Side-chain changes in a nanobody against a phage tail assembly chaperone

The target was a phage tail assembly chaperone from Pseudomonas. Its site combined a helical surface with neighbouring loops and strands, including a stretch near the C terminus.

Target sequence: MSKNKIHYARNGFVVGVGEIPGSTNFVEVDGDEVQIALNSGKSASVVDGQIVITESRAGKWSEIRAARDLLLAGSDVEILKINDIEAISGHIDVELRQRLAQYRQDLRDLTTQSDPFNISWPTWSSI

Starting nanobody (VHH): EVQLVESGGGLVQPGRSLTLSCAASGFTFSISLMGWYRQAPGKQRELVALIGRGSTPSADSVKGRFTISRDNAKNSIYLQMNSLRPEDTALYYCAKLPVELTPSPADGYDYWGQGTQVTVSS

Modelled complex:
């Protein structure tokens, strides 16, 4: 197993895995456990030279809601773009508007998914 | 194997600009939902900007100063950071969020890069 460098802030929170130029605050570990945990949205800290992995369901939901709200705000801009296109062309694209409305609804319903560590994000495209 | 490799960080004076890059592989890039996050020492990780197939929203704290972009031909996203301030000092992470209707298992997991340090100091 290759060793991984686990970089951490002064308060112990893990901020990176692997080679980070200029970083001197790290510990080396065997295997991929920390990377797998971070990829799944868990937290990791270094306490007295030891890796501590914690699951924060509330923290993960907070992150998910922040991203959801940002995507919703961005979709408001997409509505404005559609308005301009339709004003120029004189044609209303009902299917495009329905896809955008469904995307926005799927975003609003995101927190009805049961596991914050296994969220499927909706996507949207004007094409 | 998913890889996200950030670059472009460094030490800059307030008011200057930097461009961060993230080269990606191991998942279906063109349909991906990606973003930039940052974490200053002792603070919670903060979302900076997201880019999907349609929109490129940015967080209020950086709105008007930072712009995220995507180049599907290079499998890369970028963060153009203008008018940098000392409070922008942080380790900046590239991230990929899992999306619906993915053609491969790797698309169904979130992944994080190692981060690139941005330090804004006189």

Nothing was measured at the bench: all structures and effects on binding were computed. Numbering runs sequentially along each chain, without an antibody scheme. A script chose the mutations, always in the binder, and applied each set to the running best. At first this was the starting nanobody, which could not be placed confidently on the target.

The first design combined Ser55Met in CDR2 with Glu100Asp in CDR3 and was predicted to strengthen binding greatly. Met55 lay against target Gly74, Ser75, Glu78, Tyr103 and Trp124, a partly aromatic patch that plausibly suited its long, flexible, nonpolar side chain. Asp100 rested on target Trp121 and Pro122, hydrogen-bonding with target Thr123 and, backbone to backbone, with Trp121. Neither mutation could be credited alone, and both were carried forward in the new running best.

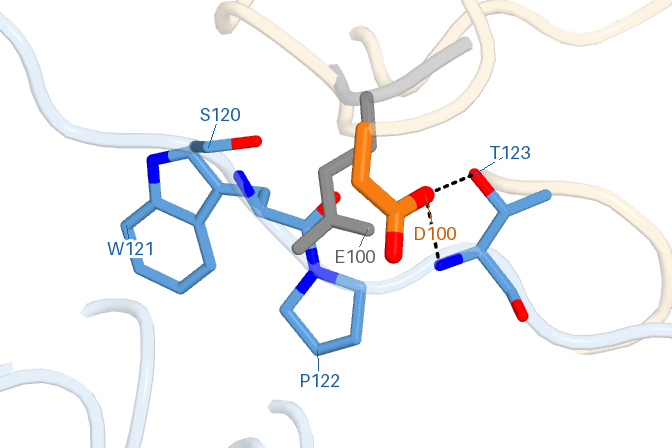
Glu100Asp is shown with the old side chain gray, the new one orange, and target Ser120, Trp121, Pro122 and Thr123 blue. Throughout, dashed lines are the polar contacts of just the one model drawn; the discussion ignores those that don't recur across predictions.

With Leu33Ile, Arg53Gln and Asp100Gln, the modelled interaction got weaker. Position 33 in CDR1 traded packing against target Leu71 and Trp121 for Thr123, while position 53 remained peripheral. Gln100 kept the backbone bond to target Trp121 but lost the hydrogen bonding to Thr123. Either loss may have mattered, and the running best stood.

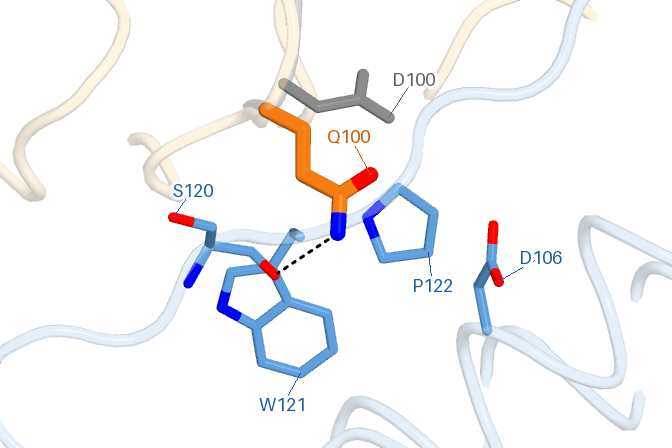
Asp100Gln is shown with target Asp106, Ser120, Trp121 and Pro122.

Arg53Gln and Pro57Lys, both in CDR2, had a strongly negative predicted effect, leaving no reliable binding position. Arg53 had only grazed target residues 123 to 125, whereas Pro57 had packed against target Leu70. Replacing a rigid, nonpolar ring with a flexible, charged chain may have cost both packing and loop shape.

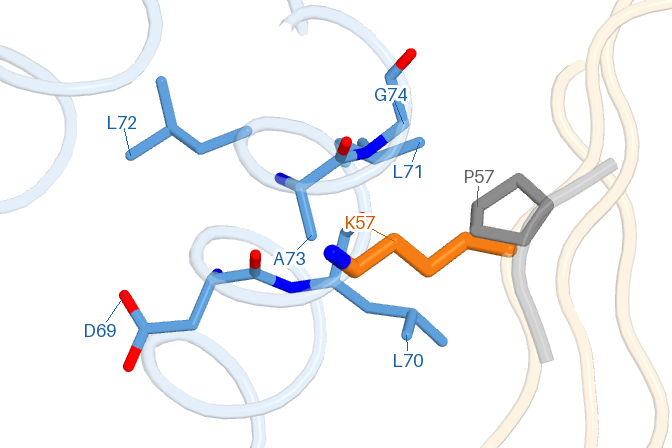
Pro57Lys appears beside target residues Asp69 through Gly74.

Ser58Pro and Ala59Val were predicted to weaken binding sharply, and the complex became uncertain. Both original CDR2 residues had merely brushed target Leu70, so contacts explained little. Proline and branched valine restrict the backbone, which might have distorted this segment.

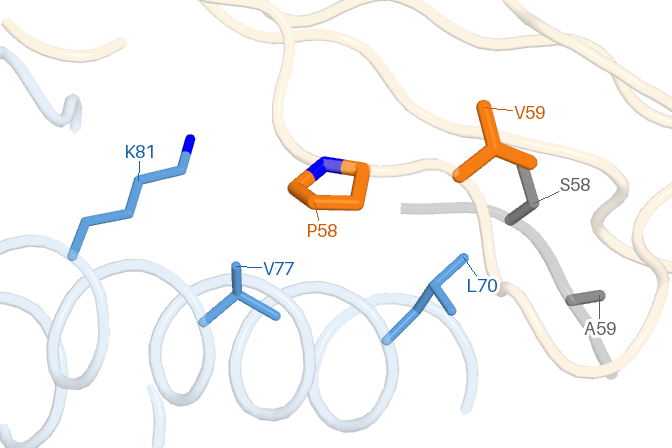
Ser58Pro and Ala59Val are drawn with target Leu70, Val77 and Lys81.

Next came Met55Asp, Leu101Phe and Asp110Glu, and the modelled interaction got much weaker, with no dependable placement. Aspartate put a negative charge where Met55 had met target Glu78 and the aromatic rings, probably a poor match. In CDR3, Leu101 had scarcely reached target Thr123, but Asp110 had formed a salt bridge with target Lys60, which a longer side chain could have disturbed.

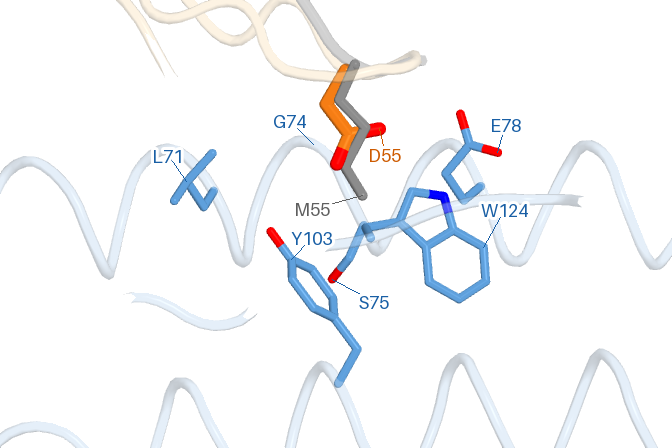
Met55Asp is shown among target Gly74, Ser75, Glu78, Tyr103 and Trp124.

For Gly54Arg with Leu101Tyr, the predicted effect was large and negative. Gly54 had lightly touched target Glu78, as Leu101 had target Thr123. Larger residues may have crowded these edges, but without a trustworthy model of the complex the cause stayed open.

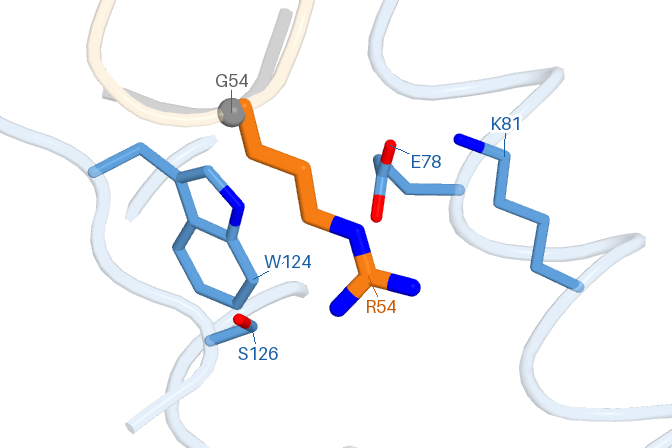
Gly54Arg appears with target Glu78, Lys81, Trp124 and Ser126.

A design carrying Met55Tyr, Asp100Leu and Leu101His was predicted to weaken binding greatly and could not be positioned reliably. A rigid tyrosine may not have fitted where methionine lay between the target helix and Trp124. Leucine at 100 also offered no polar side chain to target Thr123, while position 101 had little contact to lose.

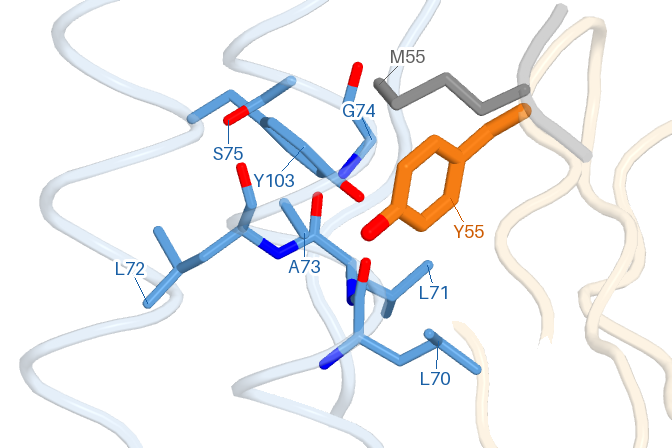
Met55Tyr is drawn with target Leu70 through Ser75 and Tyr103.

Arg53Ile, Leu97Val and Leu101His made the modelled interaction far weaker and its geometry uncertain. Of the residues replaced, only Leu97 in CDR3 had packed substantially, against target Trp121. The shorter valine might have fallen short of that ring, although its effect was not isolated.

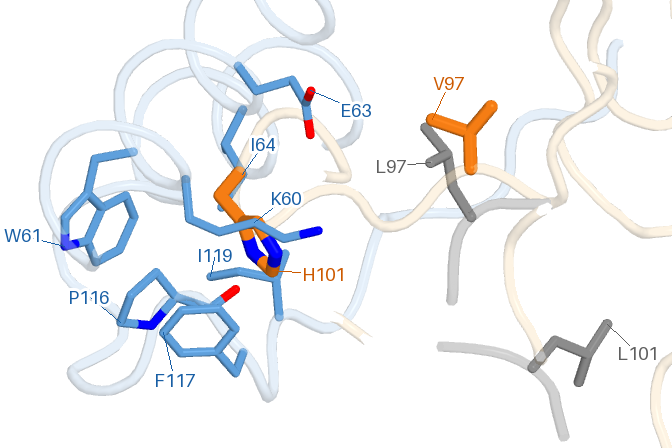
Leu101His and Leu97Val are shown with target residues including Lys60, Trp61, Ile64 and Ile119.

Ser58Tyr and Asp100Glu left predicted binding about unchanged, and neither was kept. Tyr58 skimmed target Leu70 just as serine had. Glu100 retained the backbone bond to target Trp121 and the packing on Trp121 and Pro122, but lost the bonds to target Thr123 and approached the similarly charged target Asp106. Binder Pro98 gained contact with target Ile119. The Thr123 bonds therefore seemed dispensable here, which suggested, without proving, that Met55 mattered more in the first design.

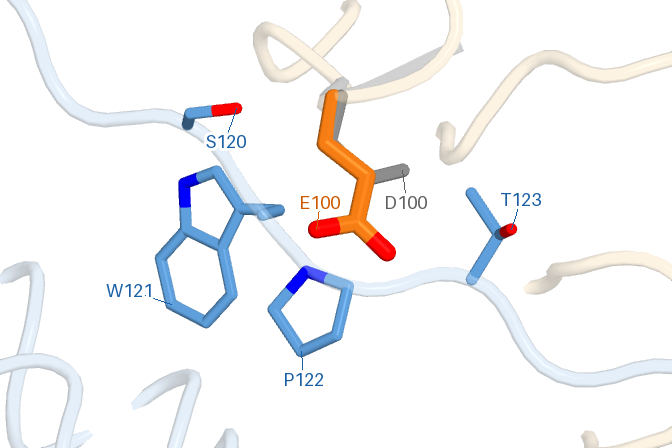
Asp100Glu appears beside target Ser120, Trp121, Pro122 and Thr123.

The combination of Arg53Gly, Ala106Gly and Asp110Tyr had a positive predicted effect. Tyr110 gave up the salt bridge to target Lys60, instead packing against Lys60 and Gly41 and hydrogen-bonding to target Trp121. Tyrosine can do both jobs because it pairs a broad ring with a hydroxyl. Gly53 only grazed target Trp124, and binder position 106 made no lasting contact before or after. The nanobody also shifted, bringing framework Arg45 against target Phe13 and framework Tyr93 against target Phe13 and Val15. This broader packing may explain the gain, which belonged to the whole set. All three mutations entered the running best.

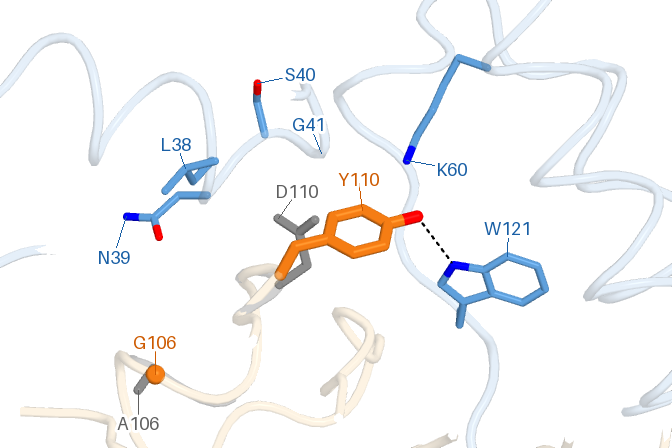
Asp110Tyr and Ala106Gly are drawn with target Leu38 through Gly41, Lys60 and Trp121.

On that background, Pro57Met, Leu97Tyr and Val99Asn were predicted to weaken binding severely. Met57 kept contact with target Leu70 but lost Gly74, Tyr97 reached target Ala67 as well as Trp121, and Asn99 settled against Trp121. As the binder moved, its Leu50 and Met55 gained contacts with target Ala66 and Leu70, respectively. However, framework Arg45 lost its salt bridge to target Glu63, and framework Leu47 left target Ala67 and Leu70. The new contacts apparently did not repay those losses.

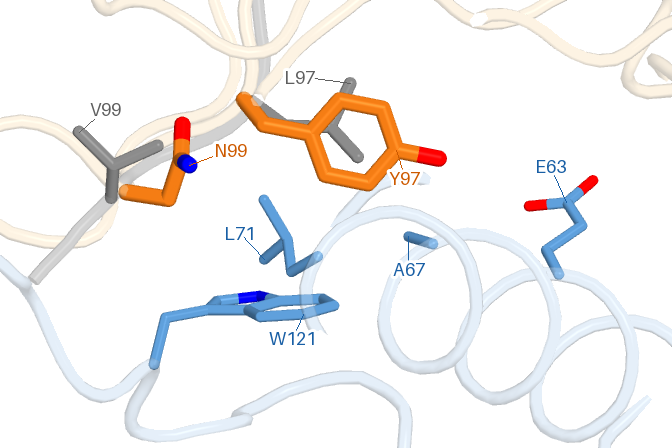
Val99Asn and Leu97Tyr are shown with target Glu63, Ala67, Leu71 and Trp121.

After Met55Val, Tyr110Leu and Tyr111Glu, the modelled interaction got much weaker, and no convincing arrangement emerged. Valine lacked methionine's reach, and leucine lacked tyrosine's ring and hydroxyl, so two well-engaged positions were probably compromised together. Tyr111 had made only glancing contact with target Gln35 and Asn39.

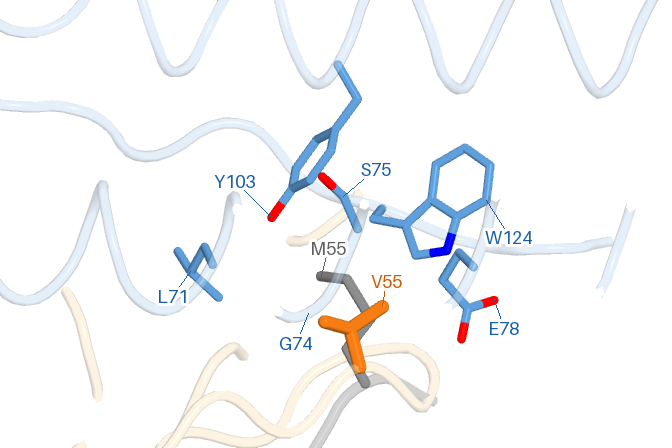
Met55Val appears among target Gly74, Ser75, Glu78, Tyr103 and Trp124.

Gly52Glu, Met55Phe and Pro57Asn together gave a strongly negative predicted effect and an unresolved placement. Phenylalanine is nonpolar but may have had the wrong shape for Met55's patch, and asparagine removed the ring that had rested on target Leu70 and Gly74. Gly52 had no consistent target contact, though glutamate could have strained CDR2.

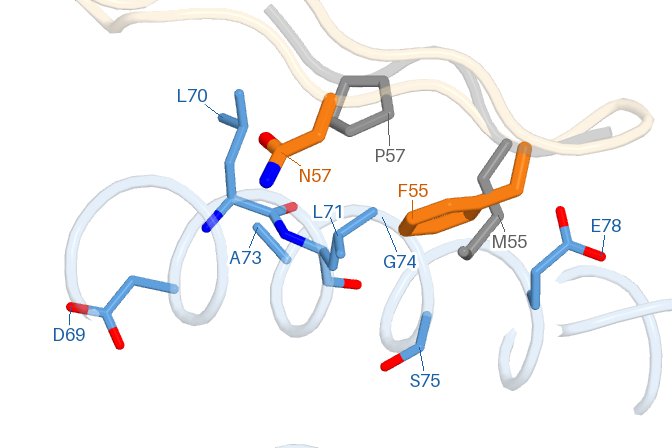
Met55Phe and Pro57Asn are drawn with target Leu70, Leu71, Gly74, Ser75 and Glu78.

Introducing Met55Asn, Tyr109Asn and Tyr110Gln was predicted to weaken binding greatly, leaving the complex poorly defined. Tyr109 had leaned on target Asn39, near Tyr110's contact with target Gly41. Each mutation replaced a packing side chain with a polar amide, so lost nonpolar surface was a likely cause.

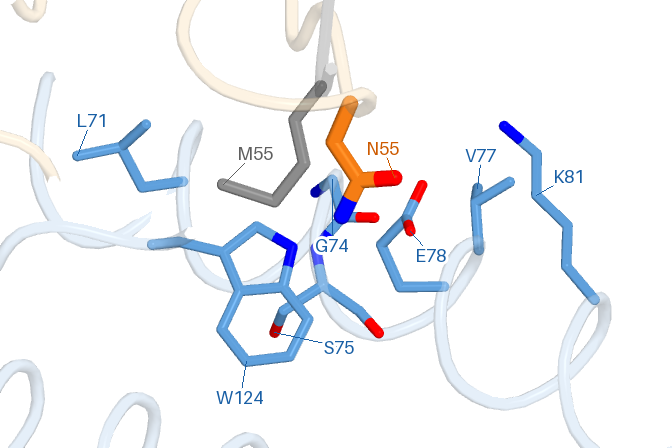
Met55Asn is shown with target Gly74, Ser75, Val77, Glu78 and Trp124.

With Leu50Ile, Gly53Ser and Val99Gly, the modelled interaction got far weaker. Ile50 held target Leu70 and Leu71 but lost Ala67. Ser53 bonded to the backbone of target Trp124 and packed against Ser125, while binder Gln39 met target Phe13 and binder Tyr110 bonded to target Lys60. Yet target Trp121 lost its packing with binder Leu97 and its backbone bonds with binder Pro98 and Asp100. Although Val99 had hardly touched the target, a flexible glycine there may have loosened this stretch of CDR3.

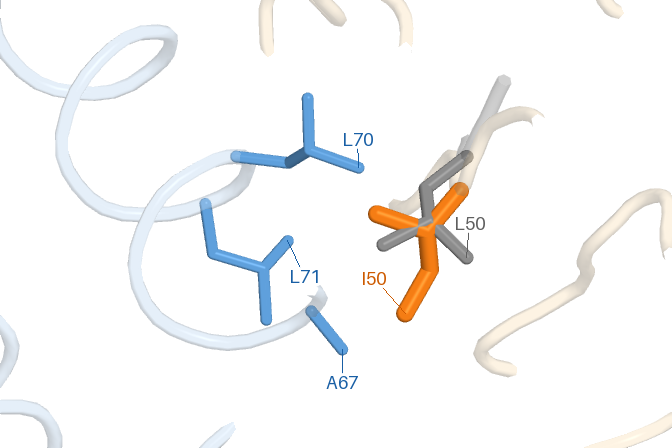
Leu50Ile appears beside target Ala67, Leu70 and Leu71.

The best design overall was the tenth, carrying Arg53Gly, Ser55Met, Glu100Asp, Ala106Gly and Asp110Tyr. It was predicted to bind far more strongly than the start, although confidence in its interface was only moderate.

Final sequence: EVQLVESGGGLVQPGRSLTLSCAASGFTFSISLMGWYRQAPGKQRELVALIGGGMTPSADSVKGRFTISRDNAKNSIYLQMNSLRPEDTALYYCAKLPVDLTPSPGDGYYYWGQGTQVTVSS

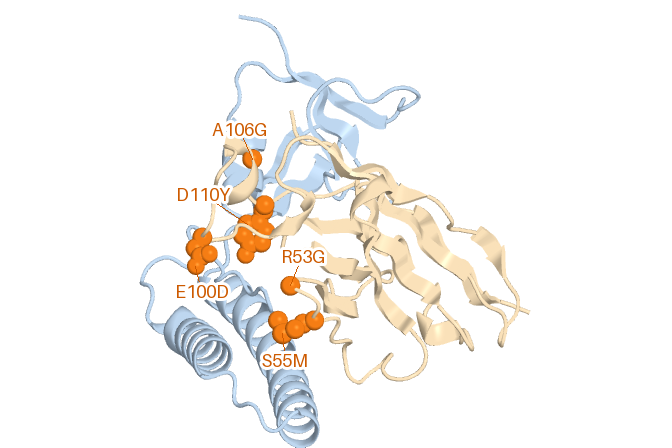
The whole final complex is shown with the target pale blue, the binder pale orange, and side chains that differ from the start as orange spheres.

The predictions favored a binder that covered the target's helical face and paired backbones with its C-terminal loop. On the helix, this meant methionine at binder position 55, between target Gly74, Glu78, Tyr103 and Trp124, with nonpolar binder Leu33, Leu47, Leu50 and Pro57 around target Leu70 and Leu71. At target Trp121, it meant packing from binder Leu97 and backbone bonds from positions 98 and 100, with aspartate or possibly glutamate at 100. Binder tyrosines at 109 and 110 covered target Asn39, Gly41 and Lys60. The framework took part too, with Arg45 pairing with target Glu63, and Tyr93 and Gln114 lying against target Val15.

The predictions disfavored sets that put polar, short or aromatic residues at binder position 55, replaced Pro57, or broke the framework contacts or CDR3 backbone pairing, even when other contacts appeared. Because mutations always came in groups, each single-position preference remains an inference.